# Designing a minibinder for a Vulcanisaeta MntA antitoxin

How can a small helical protein cover a surface where leucines, valines and tyrosines lie among arginines and aspartates? Nonpolar groups favor burial, while charged groups need water or a partner. This site belongs to the MntA family adenylyltransferase antitoxin of a Vulcanisaeta type VII toxin-antitoxin system. All structures are computed, and every statement about binding is a prediction from the modelled interface, not a measurement.

Target: MNQLLSLIDRSGIDPPTLNELLNRVFVKYGVVLAILFGSRARGGSAREDSDYDIAVLAKNPLNHEEVVGLVKDLADALGVPVDKVDLVDLGRAPNELVYVVLRDGVPIYAIDWELARRLIAHMYVRILGESDLDHVYYRVFRDRISKKRY

Starting binder: MSAEEILESYRKQHNKPEGLGFSEKRAEYIREETKDMSEEEAKEFLKPYAKRRAKELLKEFGADTSDENADDVLLVAEVVYENALKVFLANKEQ

Folding the sequences together gives this model.
Amino acid sequence: MNQLLSLIDRSGIDPPTLNELLNRVFVKYGVVLAILFGSRARGGSAREDSDYDIAVLAKNPLNHEEVVGLVKDLADALGVPVDKVDLVDLGRAPNELVYVVLRDGVPIYAIDWELARRLIAHMYVRILGESDLDHVYYRVFRDRISKKRY
Amino acid sequence: MSAEEILESYRKQHNKPEGLGFSEKRAEYIREETKDMSEEEAKEFLKPYAKRRAKELLKEFGADTSDENADDVLLVAEVVYENALKVFLANKEQ
């Protein structure tokens, strides 16, 4: 079982309100897969005031108004200010960011976990299939993002 | 929306040219390796290719790929195979 898919069974990623309230928000916006990444996904190193970095894939591409609404509703569900939630739309994000999400992220929601596994497999093939000789580049890019984003 | 429709929607969002899911370097490799093959010969070549490629991809994400018949290896191999077969078939079409 690969690293990302084995994380589906990790209980203890944030409190129950993260799972229950967020699920209702994800359903409202047609989200099919959500992945927590960044400092809060790294486990016990996360500070209490750290941002929530959340990547989503929706059934249909989210327009700008839907992205704004989703961030607002996630922040409300989490009980944090809007500026503590950073959303990545996996449908629109640059490949370098998607790579970081897939490598470091923890899946926190799926409408169907078998579908989620298939989607993740397609993302693996797309991201690395376009970058056969570029895995060094993705490592260097990740280091730059970590310095600037976290 | 069914699981298959959601999956196809994802593919349409991210595949350019539509449906390939491969880099142009990968597509060219497939075309060159299979250019003189029949469809049956290409399928026989692409199956072990897809498994080998799936193991390489999963290793980049830290997976244990020693069992080539593990569910994750087979799942990723299916995606690679489907994409590679599309490249072959498109190259055969007039």

The 94-residue starting binder is the first baseline, meaning the best design so far. Mutated residues are always the binder's, and the partners they touch are the target's.

## Variant 1

Leu57 goes to Phe, Glu60 to Tyr and Phe61 to Asn. All three helix 3 residues touch Leu128; Leu57 also meets Val125, and Phe61 meets Tyr99, Leu102, Arg103 and Tyr124. The variant is predicted to bind much more weakly. No reliable pose emerges, though replacing a well-packed ring with a small amide is a plausible cost.

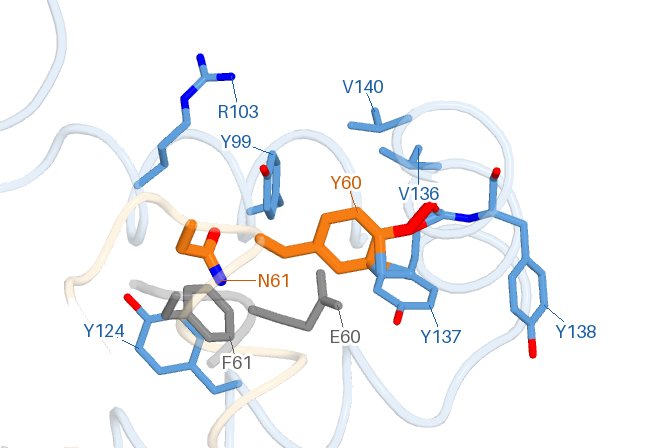
Phe61 to Asn and Glu60 to Tyr near target Tyr99, Arg103 and Tyr124, with old side chains gray, new ones orange and target residues blue. Throughout, dashed lines are the polar contacts of just the one model drawn; the discussion ignores those that don't recur across predictions.

## Variant 2

Leu57 to Phe is paired with Val79 to Thr in helix 4, where valine contacts Ala121, His122 and Val125. Predicted binding is far weaker, again without a trustworthy pose. Crowding by the shared Phe57 is possible, but neither variant isolates it.

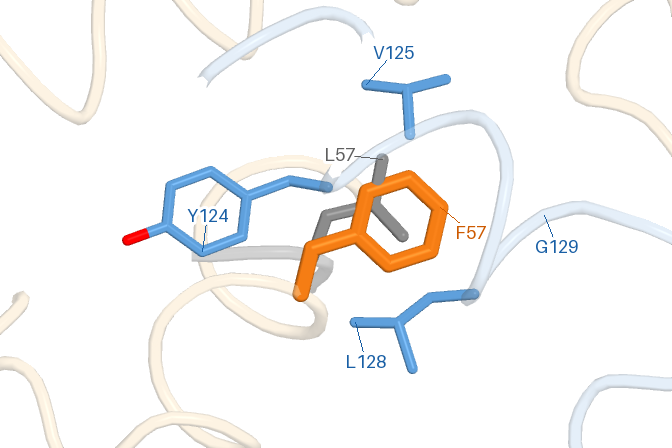
Leu57 to Phe beside target Tyr124, Val125 and Leu128.

## Variant 3

Ala3 becomes Lys, Arg26 Met and Arg53 Tyr. The alanine grazes Leu115, and both arginines pair with Asp132. This variant is predicted to bind more tightly and becomes the baseline. Lys3 forms salt bridges with Asp112 and Glu114, Met26 meets Phe141, and Tyr53 covers Val136 and Val140. Binder Glu33 and Phe45 also reach Lys148 and Arg144. Added charge pairing and nonpolar burial may both contribute.

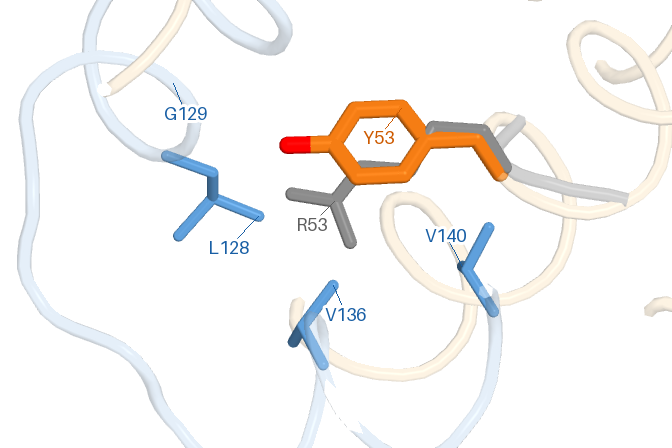
Arg53 to Tyr near target Val136 and Val140, with the old binder superposed on the new pose.

## Variant 4

Lys3 to Trp alters the partner of Asp112 and Glu114, and Glu56 to Asp shortens a residue touching Arg139 and Val140. Much weaker binding is predicted. Trp3 lies against Leu115 and Arg118 but cannot form salt bridges, while Asp56 keeps its Arg139 pairing without the packing. Either loss could matter.

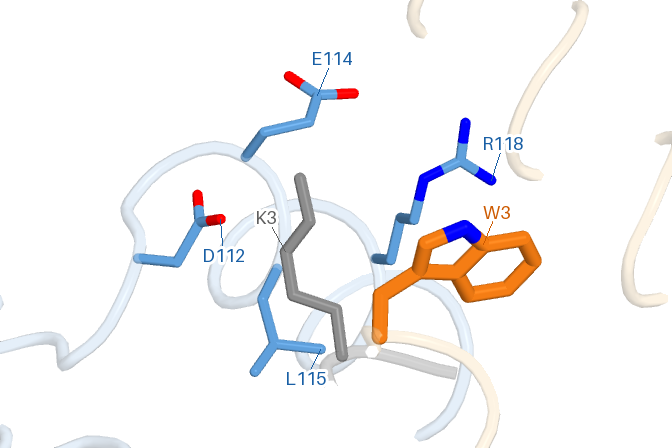
Lys3 to Trp among target Asp112, Glu114, Leu115 and Arg118.

## Variant 5

Tyr10 goes to Ile and Glu32 to Met. The tyrosine contacts target Leu57, Leu119, His122 and Met123 and hydrogen-bonds to Arg126; Glu32 only brushes Lys148. The variant is predicted to bind far more weakly. Ile10 retains just Leu57 and Leu119, and Met32 has no lasting partner, suggesting that the ring's reach and hydroxyl are missed.

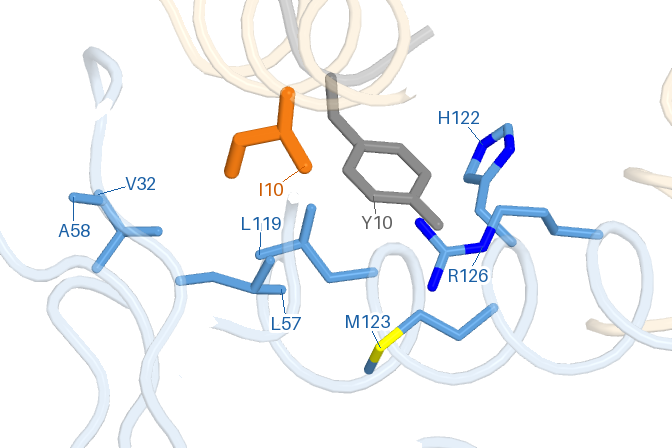
Tyr10 to Ile near target Leu119, His122, Met123 and Arg126.

## Variant 6

Glu32 becomes Lys, Glu56 Leu and Phe61 Met, changing the residues beside Lys148, Arg139 and the Tyr99 patch, respectively. The prediction is much weaker binding. Lys32 finds no stable partner, Leu56 gains Val136 but gives up its salt bridge, and Met61 keeps only Tyr124 and Leu128. Lost pairing and reduced packing probably combine.

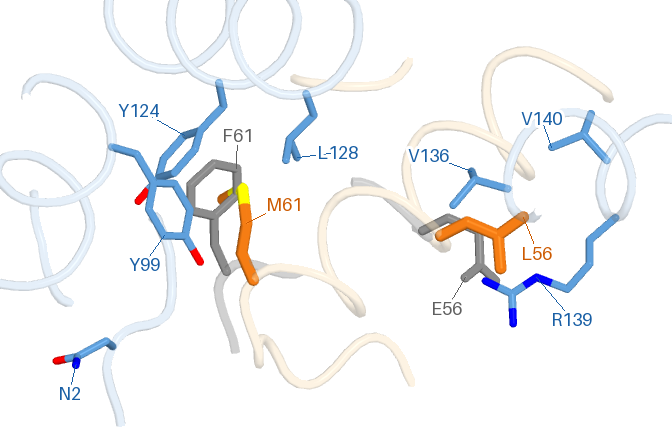
Phe61 to Met and Glu56 to Leu near target Tyr124, Leu128, Arg139 and Val140.

## Variant 7

His14 goes to Phe and Glu60 to Leu. The loop histidine hydrogen-bonds to the Gly91 backbone, and the glutamate to His135. The variant is predicted to bind more weakly. Phe14 still touches Arg126 and Leu60 meets Val136, but neither side chain can hydrogen-bond, a likely cost.

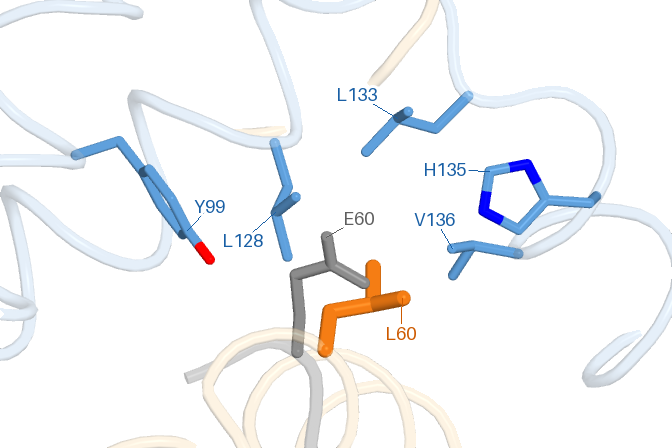
Glu60 to Leu near target Leu128, His135 and Val136.

## Variant 8

Leu7 to Arg accompanies Phe61 to Leu. In helix 1, Leu7 nestles against Leu115, Arg118, Leu119 and His122, while Phe61 spans the Tyr99 patch. Binding is predicted to be far weaker. Arg7 holds no contact, and Leu61 reaches only Tyr124. A positive charge probably sits poorly among leucines beside Arg118, and a smaller residue at 61 covers less.

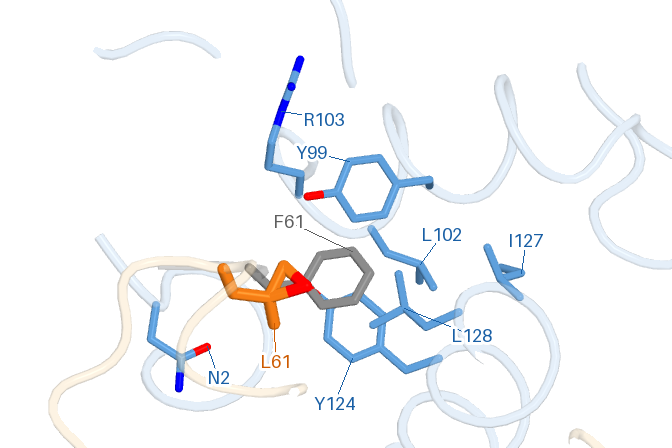
Phe61 to Leu near target Tyr99, Leu102, Arg103 and Tyr124.

## Variant 9

Gly21 becomes Ala, Phe45 Leu and Asn83 Asp. Gly21 and Asn83 skim Val125, and Phe45 rests on Arg144. The variant is predicted to bind much more weakly. Ala21 packs against Val125, while Leu45 and Asp83 lack steady partners. These modest changes do not explain so large a drop.

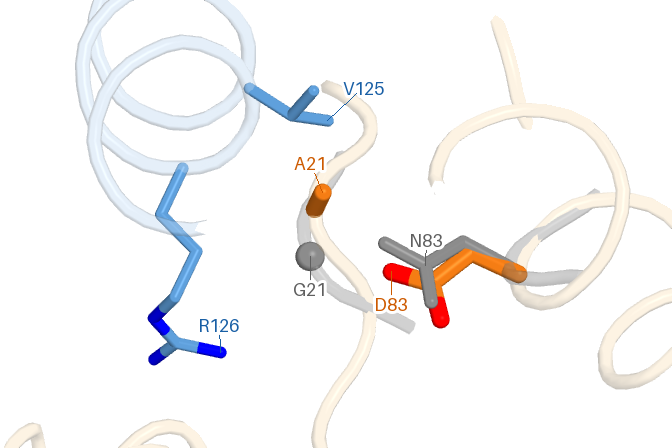
Gly21 to Ala and Asn83 to Asp near target Val125 and Arg126.

## Variant 10

Phe45 goes to Trp and Tyr53 to Val, replacing the helix 3 rings on Arg144 and on Val136 and Val140. Tighter binding is predicted, and both mutations join the baseline. Trp45 has no persistent target contact, but Val53 meets Tyr137 and Val140. Binder Phe22 and the Gly21 backbone also engage Tyr137. The smaller valine may make room for that ring, though its effect is not isolated.

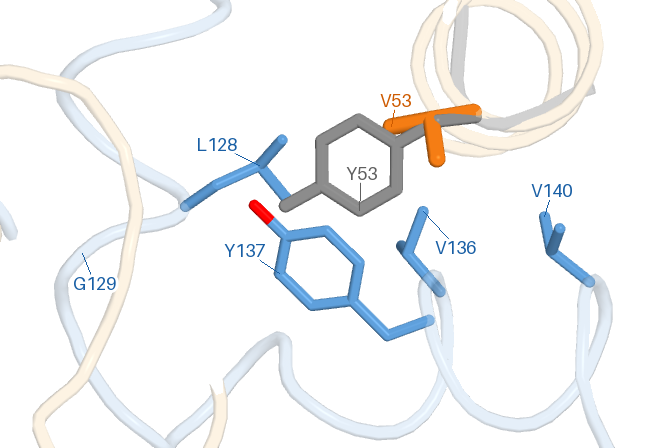
Tyr53 to Val beside target Val136, Tyr137 and Val140.

## Variant 11

Leu58 becomes Val and Leu75 Asp. The former touches Gln3 and Tyr124, the latter Arg117, Arg118 and Ala121. The variant is predicted to bind more weakly. Val58 keeps only Tyr124, and Asp75 only Arg117, now with a salt bridge. That pairing apparently cannot offset the lost packing, which includes binder contacts with Tyr137.

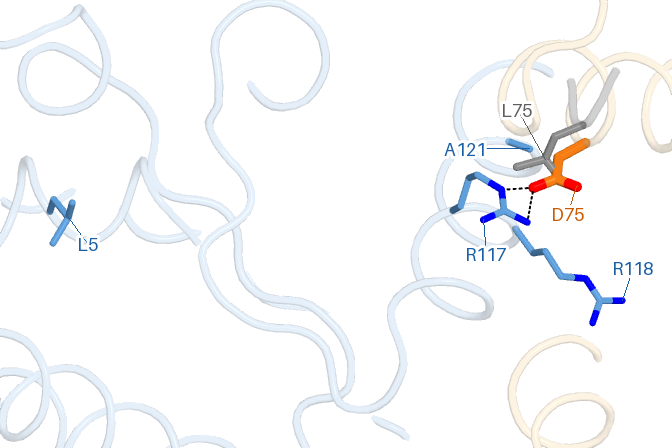
Leu75 to Asp near target Arg117, Arg118 and Ala121.

## Variant 12

Leu7 goes to Lys, Met26 to Leu and Ala63 to Thr. Leu7 contacts Arg118, Leu119 and His122, Met26 lies on Tyr137, and Ala63 on Gln3. Predicted binding is weaker. Thr63 hydrogen-bonds to Gln3 and Leu26 shifts to Leu128, but Lys7 merely grazes Leu115. As with arginine, charge seems ill suited to position 7.

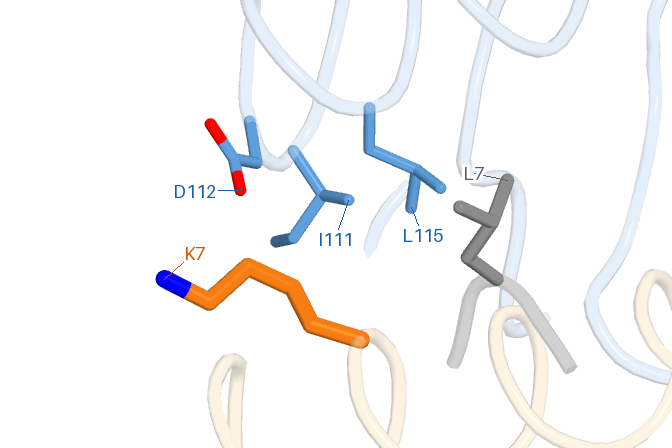
Leu7 to Lys near target Ile111, Asp112 and Leu115, with the old binder superposed on the new pose.

## Variant 13

Lys3 becomes Tyr, Phe61 Met and Ala63 Glu, changing the partners of Asp112, the Tyr99 patch and Gln3. The variant is predicted to bind more weakly. Met61 preserves the ring's contacts this time, and Glu63 hydrogen-bonds to Ser6, Tyr124 and nearby backbone. Tyr3, however, trades a salt bridge for a hydrogen bond, and the binder's loop leaves Tyr137, which may outweigh the gains.

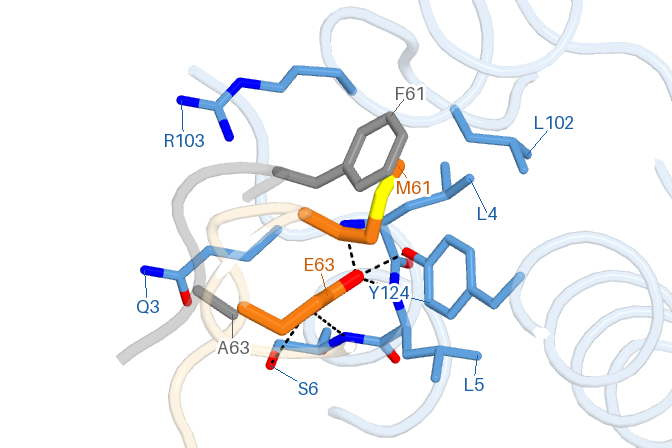
Phe61 to Met and Ala63 to Glu near target Gln3, Ser6, Arg103 and Tyr124.

## Variant 14

Phe22 goes to Tyr, Glu32 to His and Leu75 to Gln. Phe22 touches Tyr137, Glu32 has no steady partner, and Leu75 contacts Arg117, Arg118 and Ala121. Far weaker binding is predicted. Tyr22 keeps Tyr137 and His32 stays unengaged, but Gln75 hardly reaches its neighbors, and binder Asp71 replaces Asp72 in pairing with Arg117. Position 75 seems to prefer a nonpolar side chain.

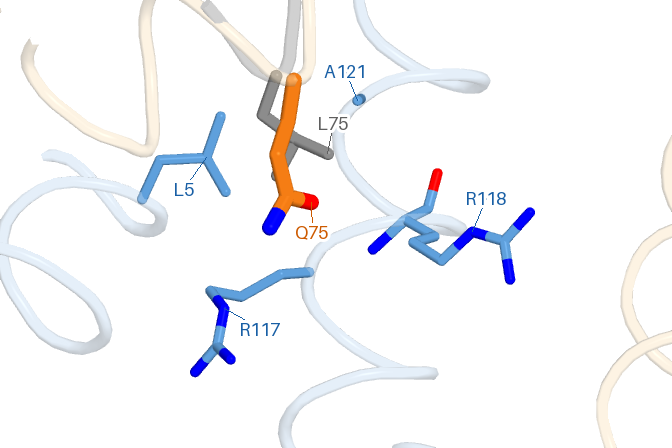
Leu75 to Gln beside target Arg117, Arg118 and Ala121.

## Variant 15

Lys25 becomes Arg and Glu60 Phe. Lys25 hydrogen-bonds to Tyr138, while Glu60 bonds to His135 and pairs with Arg139. The variant is predicted to bind more weakly. Arg25 keeps its hydrogen bond, and Phe60 packs against Tyr99, Leu133, His135 and Val136. The extra packing may not repay the lost polar bonds and the loop's release of Tyr137.

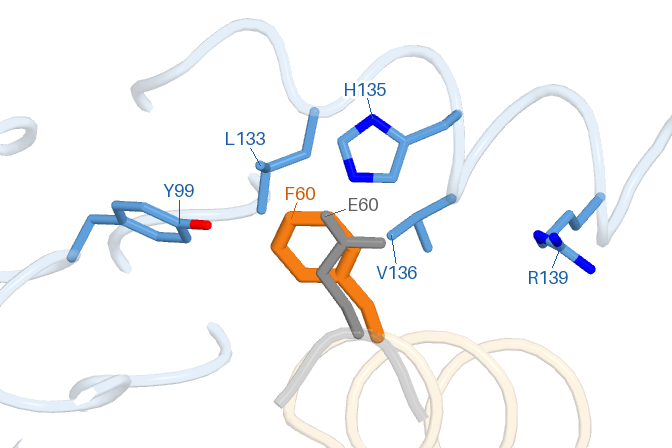
Glu60 to Phe among target Tyr99, His135, Val136 and Arg139.

## Variant 16

Ile6 goes to Thr and Phe22 to Leu. Ile6 contacts Val32, Lys59 and Leu115, and Phe22 rests on Tyr137. The prediction is weaker binding. Thr6 loses Lys59, while Leu22 leaves Tyr137, as do binder Gly21 and Val53. Both smaller side chains probably bury less surface.

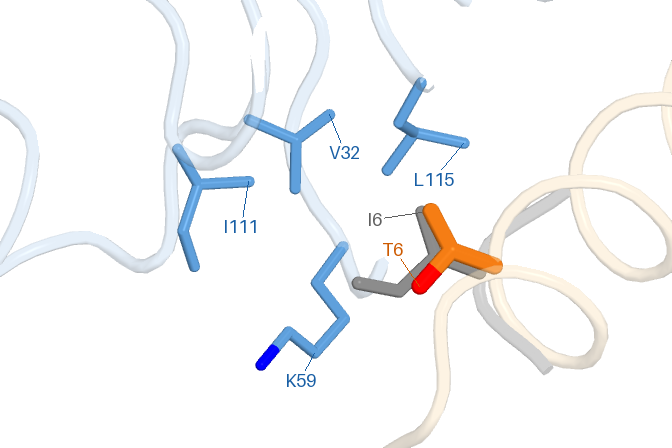
Ile6 to Thr near target Val32, Lys59 and Leu115.

## Variant 17

Glu18 becomes Ile and Leu58 Phe. The loop glutamate brushes Arg126 and Gly129, and Leu58 touches Gln3 and Tyr124. The variant is predicted to bind much more weakly. Ile18 makes no lasting contact, and Phe58 meets Leu5 and Tyr124. Binder Phe61 loses Ile127 and Val80 loses Val125, so the larger ring may disturb nearby packing.

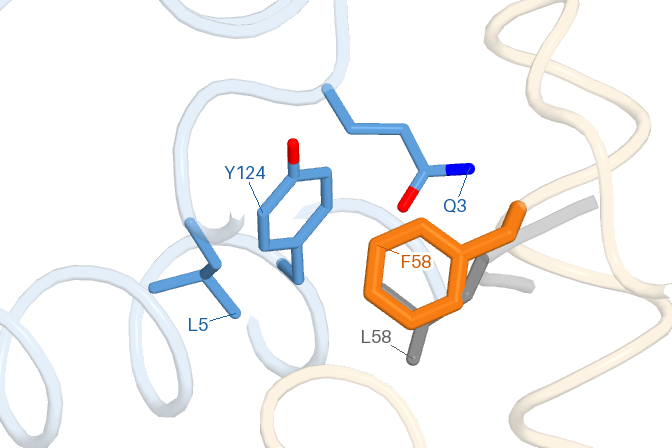
Leu58 to Phe near target Gln3, Leu5 and Tyr124.

## Variant 18

Ser9 goes to Lys, Tyr10 to Trp and Val79 to Ile. Ser9 skims Lys59, Tyr10 hydrogen-bonds to Arg126, and Val79 contacts Ala121, His122 and Val125. Predicted binding is weaker. Lys9 bonds to Asn60 and the Lys59 backbone, and Trp10 and Ile79 keep their packing partners. The Arg126 bond disappears, however, as do binder Ile6's contacts with Val32 and Lys59, both plausible costs.

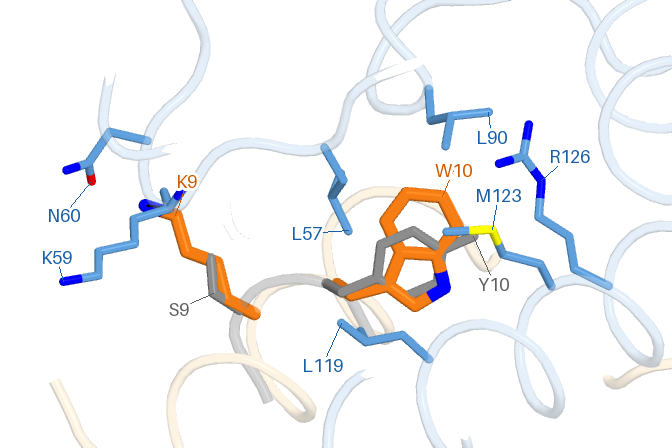
Tyr10 to Trp and Ser9 to Lys near target Lys59, Asn60, Leu119 and Arg126.

## What the target asks of a binder

The best design is variant 10, which carries Ala3 to Lys, Arg26 to Met, Phe45 to Trp and Arg53 to Val. It is predicted to bind much more tightly than the start, with a confidently modelled interface.

Final binder: MSKEEILESYRKQHNKPEGLGFSEKMAEYIREETKDMSEEEAKEWLKPYAKRVAKELLKEFGADTSDENADDVLLVAEVVYENALKVFLANKEQ

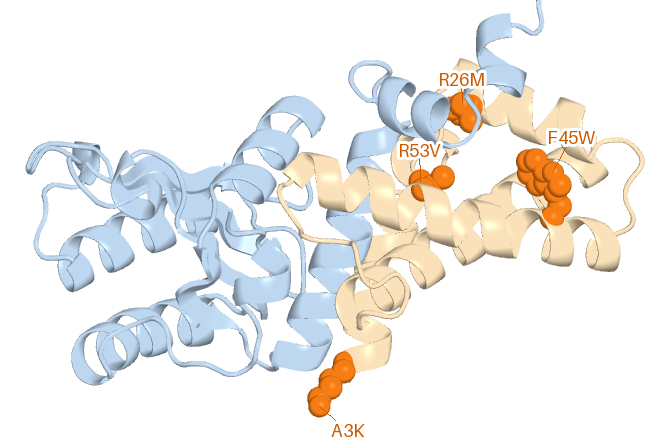
The final complex, with the target pale blue, the binder pale orange and side chains that differ from the start as orange spheres.

The predictions favor nonpolar coverage of the target surface from Leu115 to Leu128, supplied by binder Ile6, Leu7, Tyr10, Leu57, Leu58, Leu75 and Val79, with Phe61 extending to Tyr99. They also favor gathering binder Phe22, Met26 and a compact Val53 around target Tyr137.

The preferred polar groups have specific target partners: Lys3 with Asp112, Tyr10 with Arg126, His14 with Gly91, and Glu56 and Glu60 with Arg139.

Since mutations always come in groups, the cautions are inferences. The predictions discourage polar or charged residues at binder positions 7 and 75, phenylalanine at 57 or 58, and smaller side chains at 10 or 61. They also discourage giving up a paired charge or hydrogen bond merely to add bulk.